Biochemist: What is the target, and where does the antibody sit on it?

Structural biologist: It is a phage portal protein from Dokdonia sinensis, possibly a single domain. The site spans strands, loops and helices, mixing hydrophobic and charged side chains. All structures and binding changes here come from computation, not measurement.

Biochemist: The target sequence is: MTGYDSNTYVYKIVDGAGGVPRLLQEIILNPKLSLYMDSKQRFKAKTRTGNPLKIGNVKFVAKTTTIEPTLVPIWFSNIGASDYVTPLPSERDEIIQIFNDCQAVVLKYRNLEDENFYVPEFVRFYNKECY

The starting Fv, numbered sequentially along each chain, is: VH: QVQLVQSGAEVKKPGSSVKVSCKASGYTFTKYYMHWVRQAPGQGLEWIGYIYLLADYTEYNQKFKDKATITADESTNTAYMELSSLRSEDTAVYYCARLGTKDNYWGQGTLVTVSS VL: DIQMTQSPSTLSASVGDRVTITCSASSSVYLLHWYQQKPGKAPKLLIYTIDRLASGVPARFSGSGSGTEFTLTISSLQPDDFATYYCHQRNIRSSTFGQGTKVEVK

In silico complex, binder last:
Amino acid sequence: MTGYDSNTYVYKIVDGAGGVPRLLQEIILNPKLSLYMDSKQRFKAKTRTGNPLKIGNVKFVAKTTTIEPTLVPIWFSNIGASDYVTPLPSERDEIIQIFNDCQAVVLKYRNLEDENFYVPEFVRFYNKECY
Amino acid sequence: QVQLVQSGAEVKKPGSSVKVSCKASGYTFTKYYMHWVRQAPGQGLEWIGYIYLLADYTEYNQKFKDKATITADESTNTAYMELSSLRSEDTAVYYCARLGTKDNYWGQGTLVTVSS
Amino acid sequence: DIQMTQSPSTLSASVGDRVTITCSASSSVYLLHWYQQKPGKAPKLLIYTIDRLASGVPARFSGSGSGTEFTLTISSLQPDDFATYYCHQRNIRSSTFGQGTKVEVK
């Protein structure tokens, strides 16, 4: 699979107490590790919360953000097709902490320069080289 | 220059609640995790939880999930931790901290004393 | 949930001594940090990610280890080094401090 579906969106629940369903863009789908993206303005956004939408027993709340100049990617991941996701941290060493069960990850990324670290490339590496 | 400035000491009765503030400056507040850590007199450090505003995410130590509530106000760059149903064993210094991999910044600590 | 156990709990030493503090984890840890704390002050980062010296920390401090066993070493103890030391693991789900090791004047 050479890419991701930049226009496919799915509702996912953030794992943990008080998790809120989020509408996330599918970036990489894989049975081992899937990657999803949201974004947030670097400039403080004026956020309006829409009326709650309930589908079955799941509650969804839409947020409308007035977008200023730069979107910051917010990464989420899960194993396979689970409805649950967890945020991925922004720092390389913190991602290594999560995935240090794969020695290939530690070897490749421990000394990689931070400016060369890119989350989607990491996820593709993990899916190819781990397990 | 990164600074974390916490609210002042509090003396509370058992059963009450307290809200400690931590005002951040010198960095992009939403980009980093803000942790809360406590230290009872003569005891070690205990992690309470964190907030990560960029992802609208909070995580708690299981011990504190029914005791502490961590929030933040992006418009004022201030994190908050509220402790409910205070007991004498909640007497401690409470720290906010930005705990990155290479860079750590700690608030000065807030003493919360719970006594009858 | 990862448990962190430090040894010893208290250590008496003299200026010039080589001091070694150990930390054992219940499972494999990568983000293993060492902190120094003096009375009435917030903890100060000494070593990050097992063996990397934090900015402004004297070279007499070093860290080593892997997997579940880790060591903080002070090669020649100075008067400023009498303090309590903590190991710390951190991940997105939890954070755990060791119980601390107090280094005090012999």
């Amino acid at each position: 699979m050479t890419g991701y579906d930049s226009n496919t969106y799915v509702y996912k629940i953030v794992d943990g107490a008080g998790g809120v369903p989020r509408l996330l863009q599918e970036i990489i789908l894989n049975p081992k590790l899937s990657l999803y993206m949201d974004s947030k303005q670097r400039f403080k956004a004026k956020t309006r919360t829409g009326n709650p939408l309930k589908i079955g027993n799941v509650k969804f709340v839409a947020k409308t953000t007035t977008i200023e100049p730069t979107l910051v990617p917010i990464w989420f991941s899960n194993i396979g097709a689970s409805d649950y996701v967890t945020p991925l941290p922004s720092e390389r060493d913190e991602i290594i902490q999560i995935f240090n069960d794969c020695q290939a990850v530690v070897l490749k990324y421990r000394n990689l320069e931070d400016e060369n670290f890119y989350v989607p490339e990491f996820v593709r590496f993990y899916n190819k080289e781990c397990y | 220059q990164v600074q974390l400035v916490q609210s002042g000491a509090e003396v509370k009765k058992p059963g009450s609640s307290v809200k400690v503030s931590c005002k951040a400056s010198g960095y992009t507040f939403t980009k980093y995790y803000m942790h809360w850590v406590r230290q009872a007199p003569g005891q070690g450090l205990e992690w309470i939880g964190y907030i990560y505003l960029l992802a609208d995410y909070t995580e708690y130590n299981q011990k504190f999930k029914d005791k502490a509530t961590i929030t933040a106000d992006e418009s004022t760059n201030t994190a908050y931790m509220e402790l409910s149903s205070l007991r004498s064993e909640d007497t401690a210094v409470y720290y906010c901290a930005r705990l990155g991999t290479k860079d750590n910044y700690w608030g000065q600590g807030t003493l919360v004393t719970v006594s009858s | 949930d990862i448990q962190m156990t430090q040894s010893p709990s208290t250590l008496s030493a003299s200026v010039g001594d080589r001091v070694t503090i150990t930390c054992s984890a219940s499972s494999s840890v990568y983000l293993l940090h060492w902190y120094q704390q003096k009375p009435g002050k917030a903890p100060k980062l000494l070593i990050y990610t097992i063996d990397r010296l934090a900015s402004g920390v004297p070279a007499r401090f070093s860290g080593s280890g892997s997997g579940t066993e880790f060591t903080l070493t002070i090669s020649s103890l100075q008067p400023d080094d009498f303090a309590t030391y903590y190991c710390h693991q951190r991940n997105i789900r939890s954070s755990t401090f060791g119980q601390g090791t107090k280094v005090e004047v012999k």

What does the first trial, light-chain I92W, do?

Structural biologist: It is expected to leave affinity about the same. In CDR-L3, isoleucine packs against target T86, P87 and I98. Tryptophan keeps T86 and I98 but loses P87, so extra bulk apparently adds little.

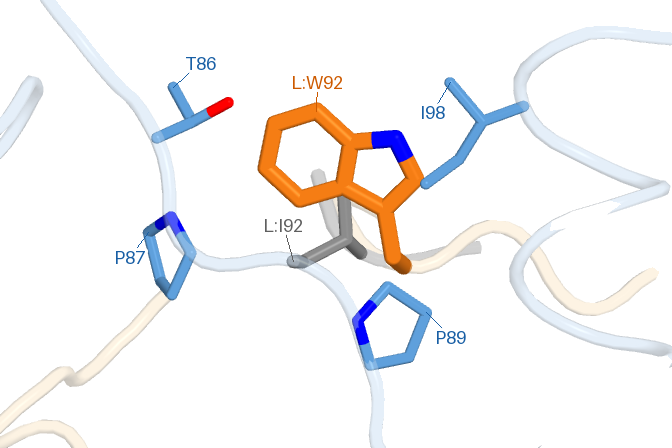
Light-chain I92W, old side chain gray and new orange, with target T86, P87, P89 and I98 in blue. The close-ups each come from a single predicted structure, whose polar contacts are dashed; the description keeps to bonds found in a majority of the models.

Biochemist: And heavy-chain L54I + light-chain S28N?

Structural biologist: No real change in affinity is predicted. Isoleucine in CDR-H2 rests on target K40 and I74 as leucine does, and asparagine in CDR-L1, like serine, only grazes target N100.

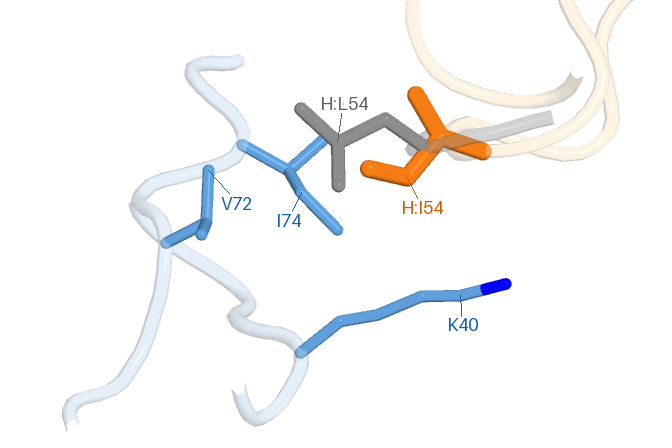
Heavy-chain L54I beside target K40, V72 and I74.

Biochemist: What about heavy-chain L54F?

Structural biologist: Affinity is again expected to hold steady. The ring extends the packing from target K40 and I74 to R42 and V72, but covering more of this surface brings no evident benefit.

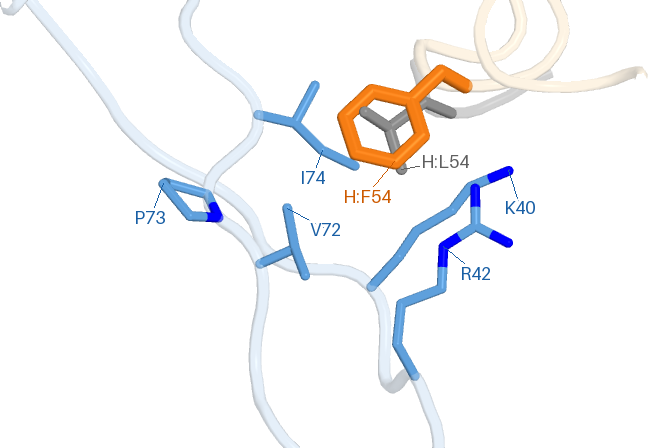
Heavy-chain L54F with target K40, R42, V72 and I74.

Biochemist: How does heavy-chain Y52K fare?

Structural biologist: It is expected to reduce affinity. This CDR-H2 tyrosine only brushes target S90, and the lysine variant cannot be placed reliably, so contacts offer no explanation. Perhaps the ring supports the loop's shape.

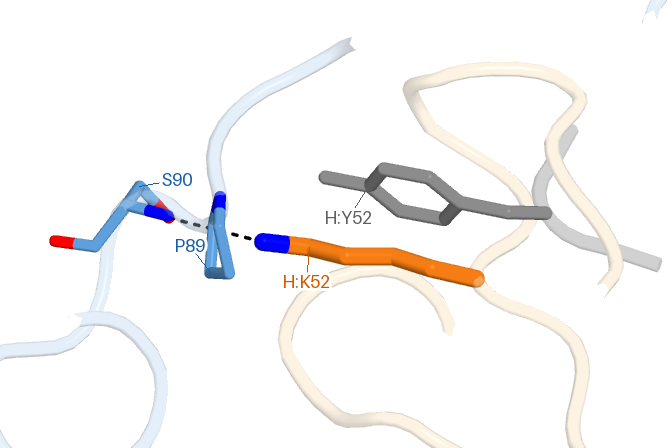
Heavy-chain Y52K near target P89 and S90.

Biochemist: Take heavy-chain Y57M + light-chain Y30K.

Structural biologist: The pair is expected to reduce affinity sharply. Heavy-chain Y57 packs on target V14 and P87 and hydrogen-bonds to the D15 backbone. Light-chain Y30 lies against target D93, I96, Q97 and N100, hydrogen-bonding to D93 and Q97. Removing both rings probably costs much of that, but the variant's pose is uncertain and neither replacement can be blamed alone.

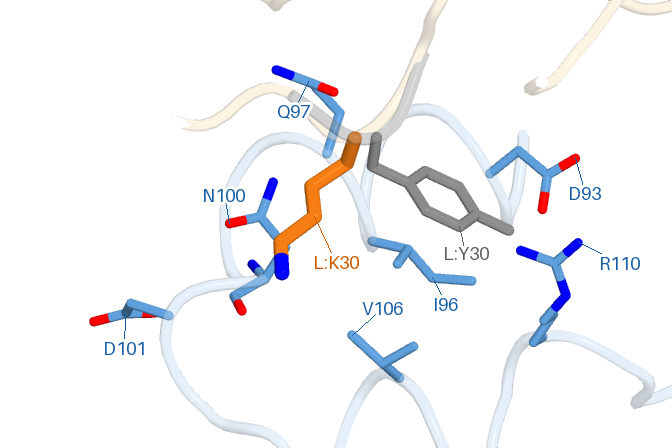
Light-chain Y30K, with the variant overlaid on the earlier pose, near target D93, I96, Q97 and N100.

Biochemist: What happens with heavy-chain A55V?

Structural biologist: Predicted affinity hardly moves. Valine keeps alanine's packing on target F76 and P87 and adds I74, but backbone hydrogen bonds from this CDR-H2 loop to target R22 and K40 disappear. Gain and loss may cancel.

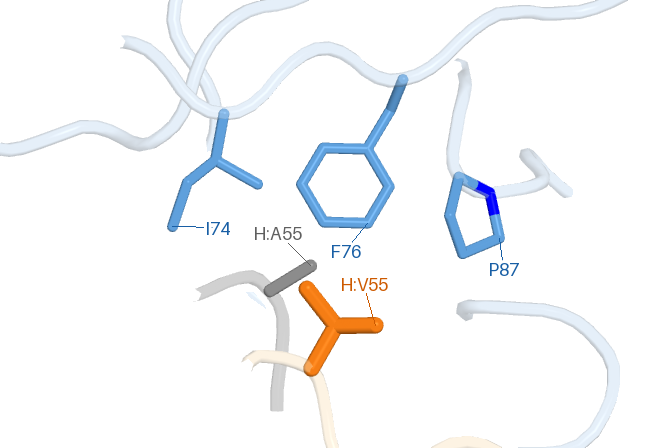
Heavy-chain A55V against target I74, F76 and P87.

Biochemist: And light-chain S28L?

Structural biologist: That is expected to be neutral. Serine skims target N100, and leucine merely skims Q97, N100 and D101, suggesting a peripheral position.

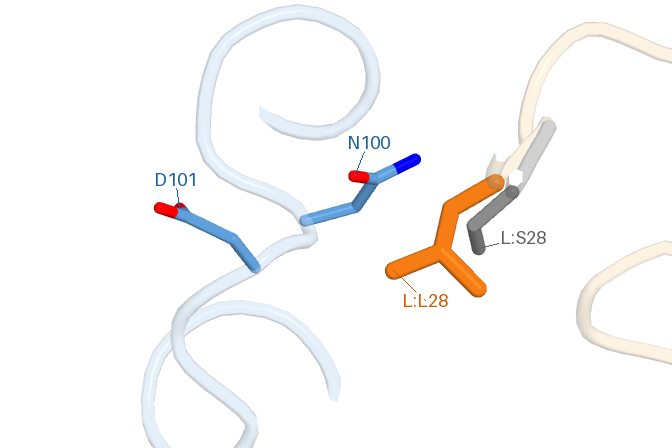
Light-chain S28L near target N100 and D101.

Biochemist: What does heavy-chain Y57R give?

Structural biologist: Much the same predicted affinity. Arginine trades tyrosine's packing and hydrogen bond for a salt bridge with target D15. The ring seems dispensable when another interaction compensates.

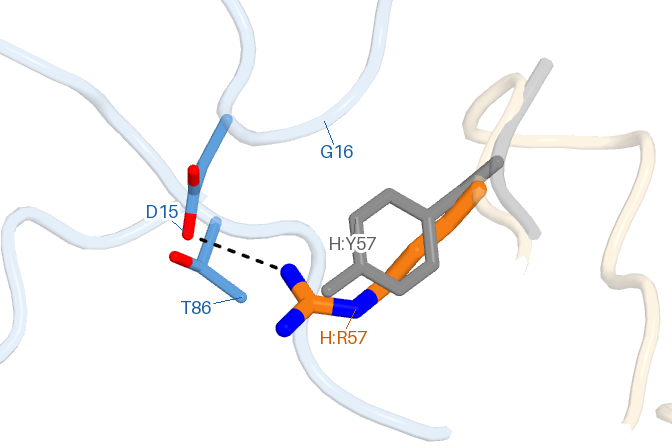
Heavy-chain Y57R, with the old binder overlaid on the new pose, near target D15, G16 and T86.

Biochemist: How about light-chain L31N?

Structural biologist: This replacement is expected to enhance affinity, and it enters the parent sequence. The CDR-L1 leucine presses against target D93, E94 and Q97. Asparagine keeps the packing and backbone hydrogen bond with Q97 while leaving the acids. Taking a greasy group away from carboxylates plausibly helps, even though heavy-chain D56 loses its salt bridge to target R22.

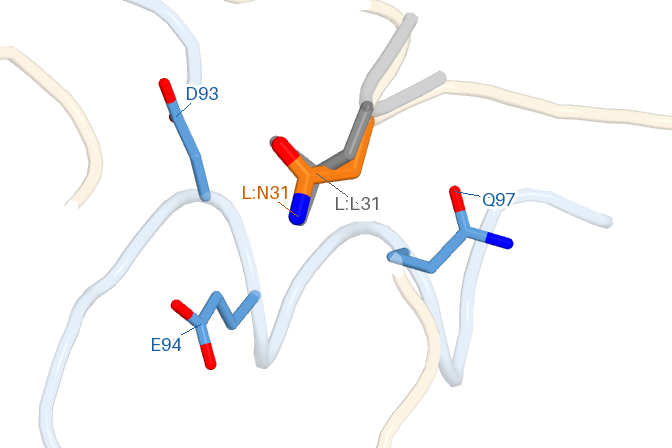
Light-chain L31N beside target D93, E94 and Q97.

Biochemist: On that parent sequence, what does heavy-chain L54M do?

Structural biologist: Affinity is expected to stay level. Methionine retains target K40 and I74 but loses V72. Leucine, isoleucine, phenylalanine and methionine appear interchangeable here.

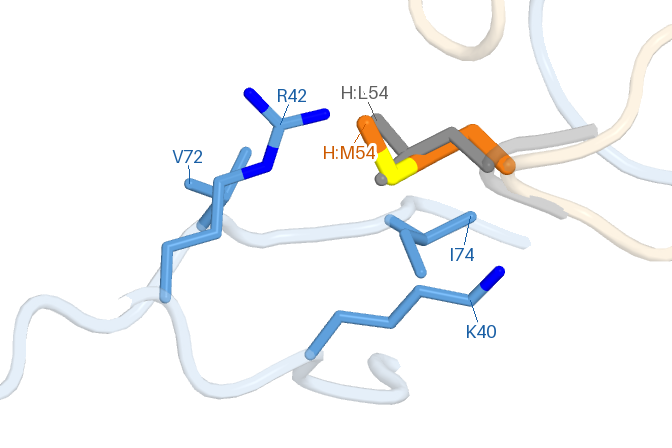
Heavy-chain L54M with target K40, R42, V72 and I74.

Biochemist: And heavy-chain T30D + G100T?

Structural biologist: Together they are expected to enhance affinity, so both join the parent sequence. In CDR-H1, threonine's hydrogen bond to target R42 gives way to aspartate's salt bridges with K40 and R42. In CDR-H3, glycine scarcely reaches target E91, whereas threonine packs on E94. Target K40 also leaves the CDR-H2 backbone and heavy-chain D56 for the heavy-chain framework's E74. Charge pairing and fuller packing could both contribute, and this trial cannot separate them.

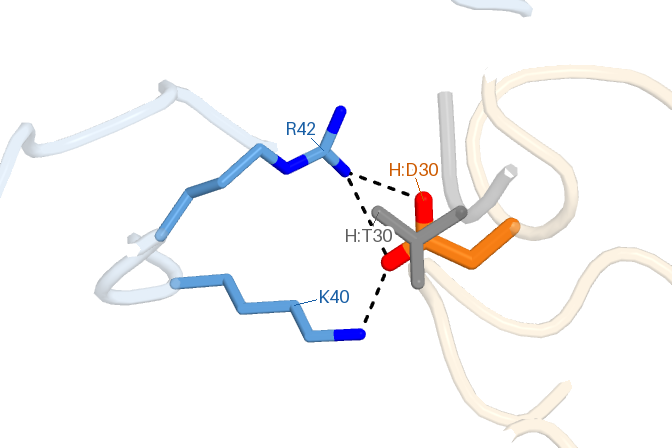
Heavy-chain T30D facing target K40 and R42.

Biochemist: What comes of heavy-chain D30N + light-chain R52K?

Structural biologist: The combination is expected to reduce affinity. Neutral asparagine forfeits the salt bridges to target K40 and R42. In CDR-L2, arginine packs on target R110 despite their like charges and hydrogen-bonds to its backbone and to N111, while lysine holds no stable contact. Salt bridges rearrange elsewhere, and heavy-chain L54 loses its packing. Either replacement could be responsible.

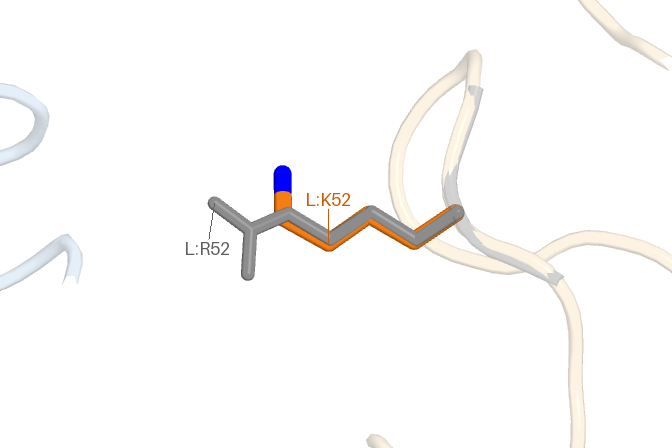
Light-chain R52K, with the old binder overlaid on the new pose and no target residue near enough to draw.

Biochemist: What about heavy-chain Y52W?

Structural biologist: Little difference in affinity is expected. In this parent sequence, tyrosine packs on target P87 and P89 and hydrogen-bonds to the backbone of L88 and S90. Tryptophan loses those bonds but packs on both prolines and L88. Given the lysine result, an aromatic face may be what counts.

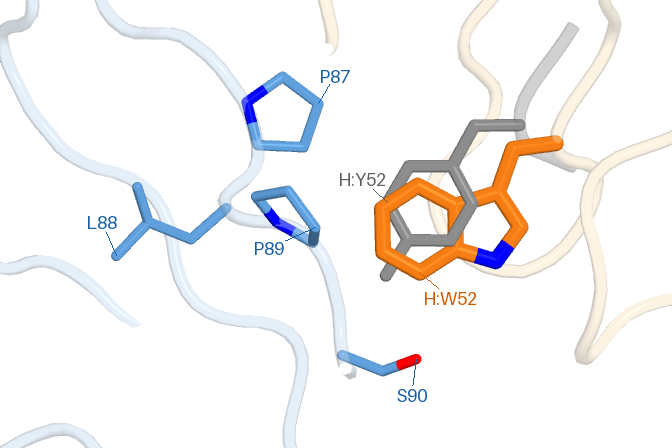
Heavy-chain Y52W along target P87, L88, P89 and S90.

Biochemist: And light-chain I92Y?

Structural biologist: Tyrosine is expected to enhance affinity and is carried forward. Isoleucine now touches target I79, T86 and I98, and tyrosine keeps only T86 and I98. The contacts do not explain the gain, since tryptophan has the same partners and is neutral, albeit in an earlier parent sequence.

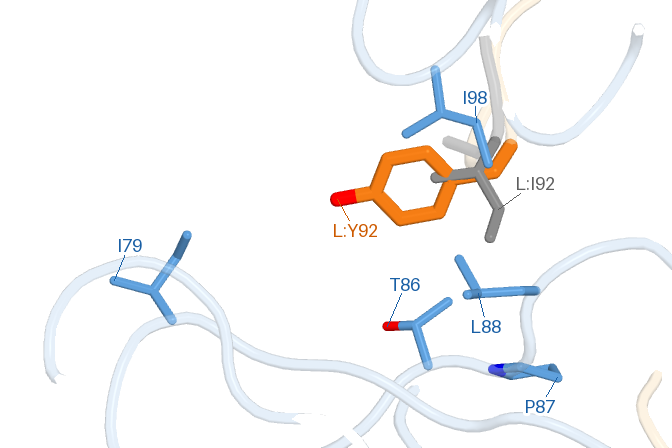
Light-chain I92Y among target I79, T86, P87 and I98.

Biochemist: What does light-chain V29T do?

Structural biologist: It is expected to reduce affinity greatly, so the parent sequence stays. Valine makes no steady target contact. Threonine hydrogen-bonds to target Q97 and light-chain Y30 gains contacts, but heavy-chain Y32 loses target E91 and heavy-chain Y52 loses its bond to target L88. Valine may brace CDR-L1 from within, with a polar substitute shifting the whole fit.

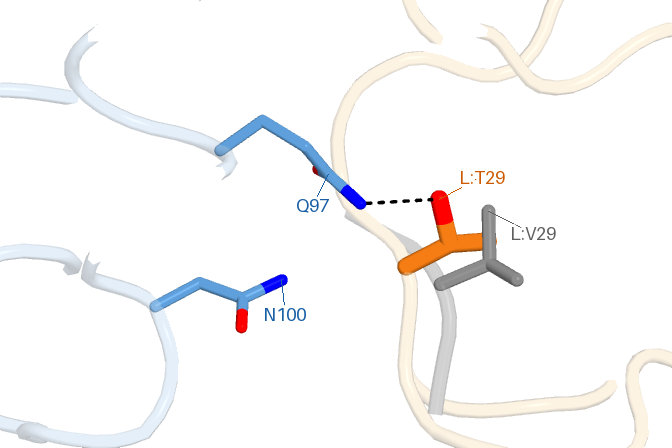
Light-chain V29T, with the old binder overlaid on the new pose, near target Q97 and N100.

Biochemist: Which design comes out best overall?

Structural biologist: The one with heavy-chain T30D + G100T and light-chain L31N + I92Y. Its predicted affinity is far above the start's, with moderate confidence in the modelled interface.

Its sequence is: VH: QVQLVQSGAEVKKPGSSVKVSCKASGYTFDKYYMHWVRQAPGQGLEWIGYIYLLADYTEYNQKFKDKATITADESTNTAYMELSSLRSEDTAVYYCARLTTKDNYWGQGTLVTVSS VL: DIQMTQSPSTLSASVGDRVTITCSASSSVYNLHWYQQKPGKAPKLLIYTIDRLASGVPARFSGSGSGTEFTLTISSLQPDDFATYYCHQRNYRSSTFGQGTKVEVK

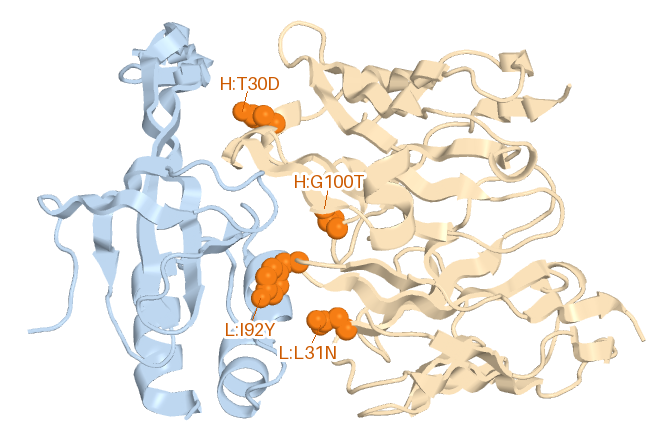
The final complex, target pale blue and binder pale orange, with side chains that differ from the start as orange spheres.

Biochemist: So what does this target want from a binder?

Structural biologist: The predictions favor matching each patch's chemistry. Target K40 and R42 suit acids, at heavy-chain 30 and 74. The target's P87 to E91 stretch suits aromatics, at heavy-chain 32, 33 and 52. Heavy-chain 54 accepts various hydrophobic residues against target I74, and heavy-chain 57 takes tyrosine or arginine near target D15.

Along the target helix bearing D93, E94 and Q97, they favor polar partners: asparagine at light-chain 31, threonines at heavy-chain 100 and 101, and positive charges at heavy-chain 102 and light-chain 90. Tyrosine is preferred at light-chain 92, over target T86 and I98, and light-chain D51 pairs with target R110.

They argue against lysine at heavy-chain 52 and threonine at light-chain 29. Avoid also replacing heavy-chain Y57 and light-chain Y30 together with methionine and lysine, or heavy-chain D30 and light-chain R52 together with asparagine and lysine. Extra bulk at light-chain 28 or heavy-chain 54 and 55 brings no predicted gain.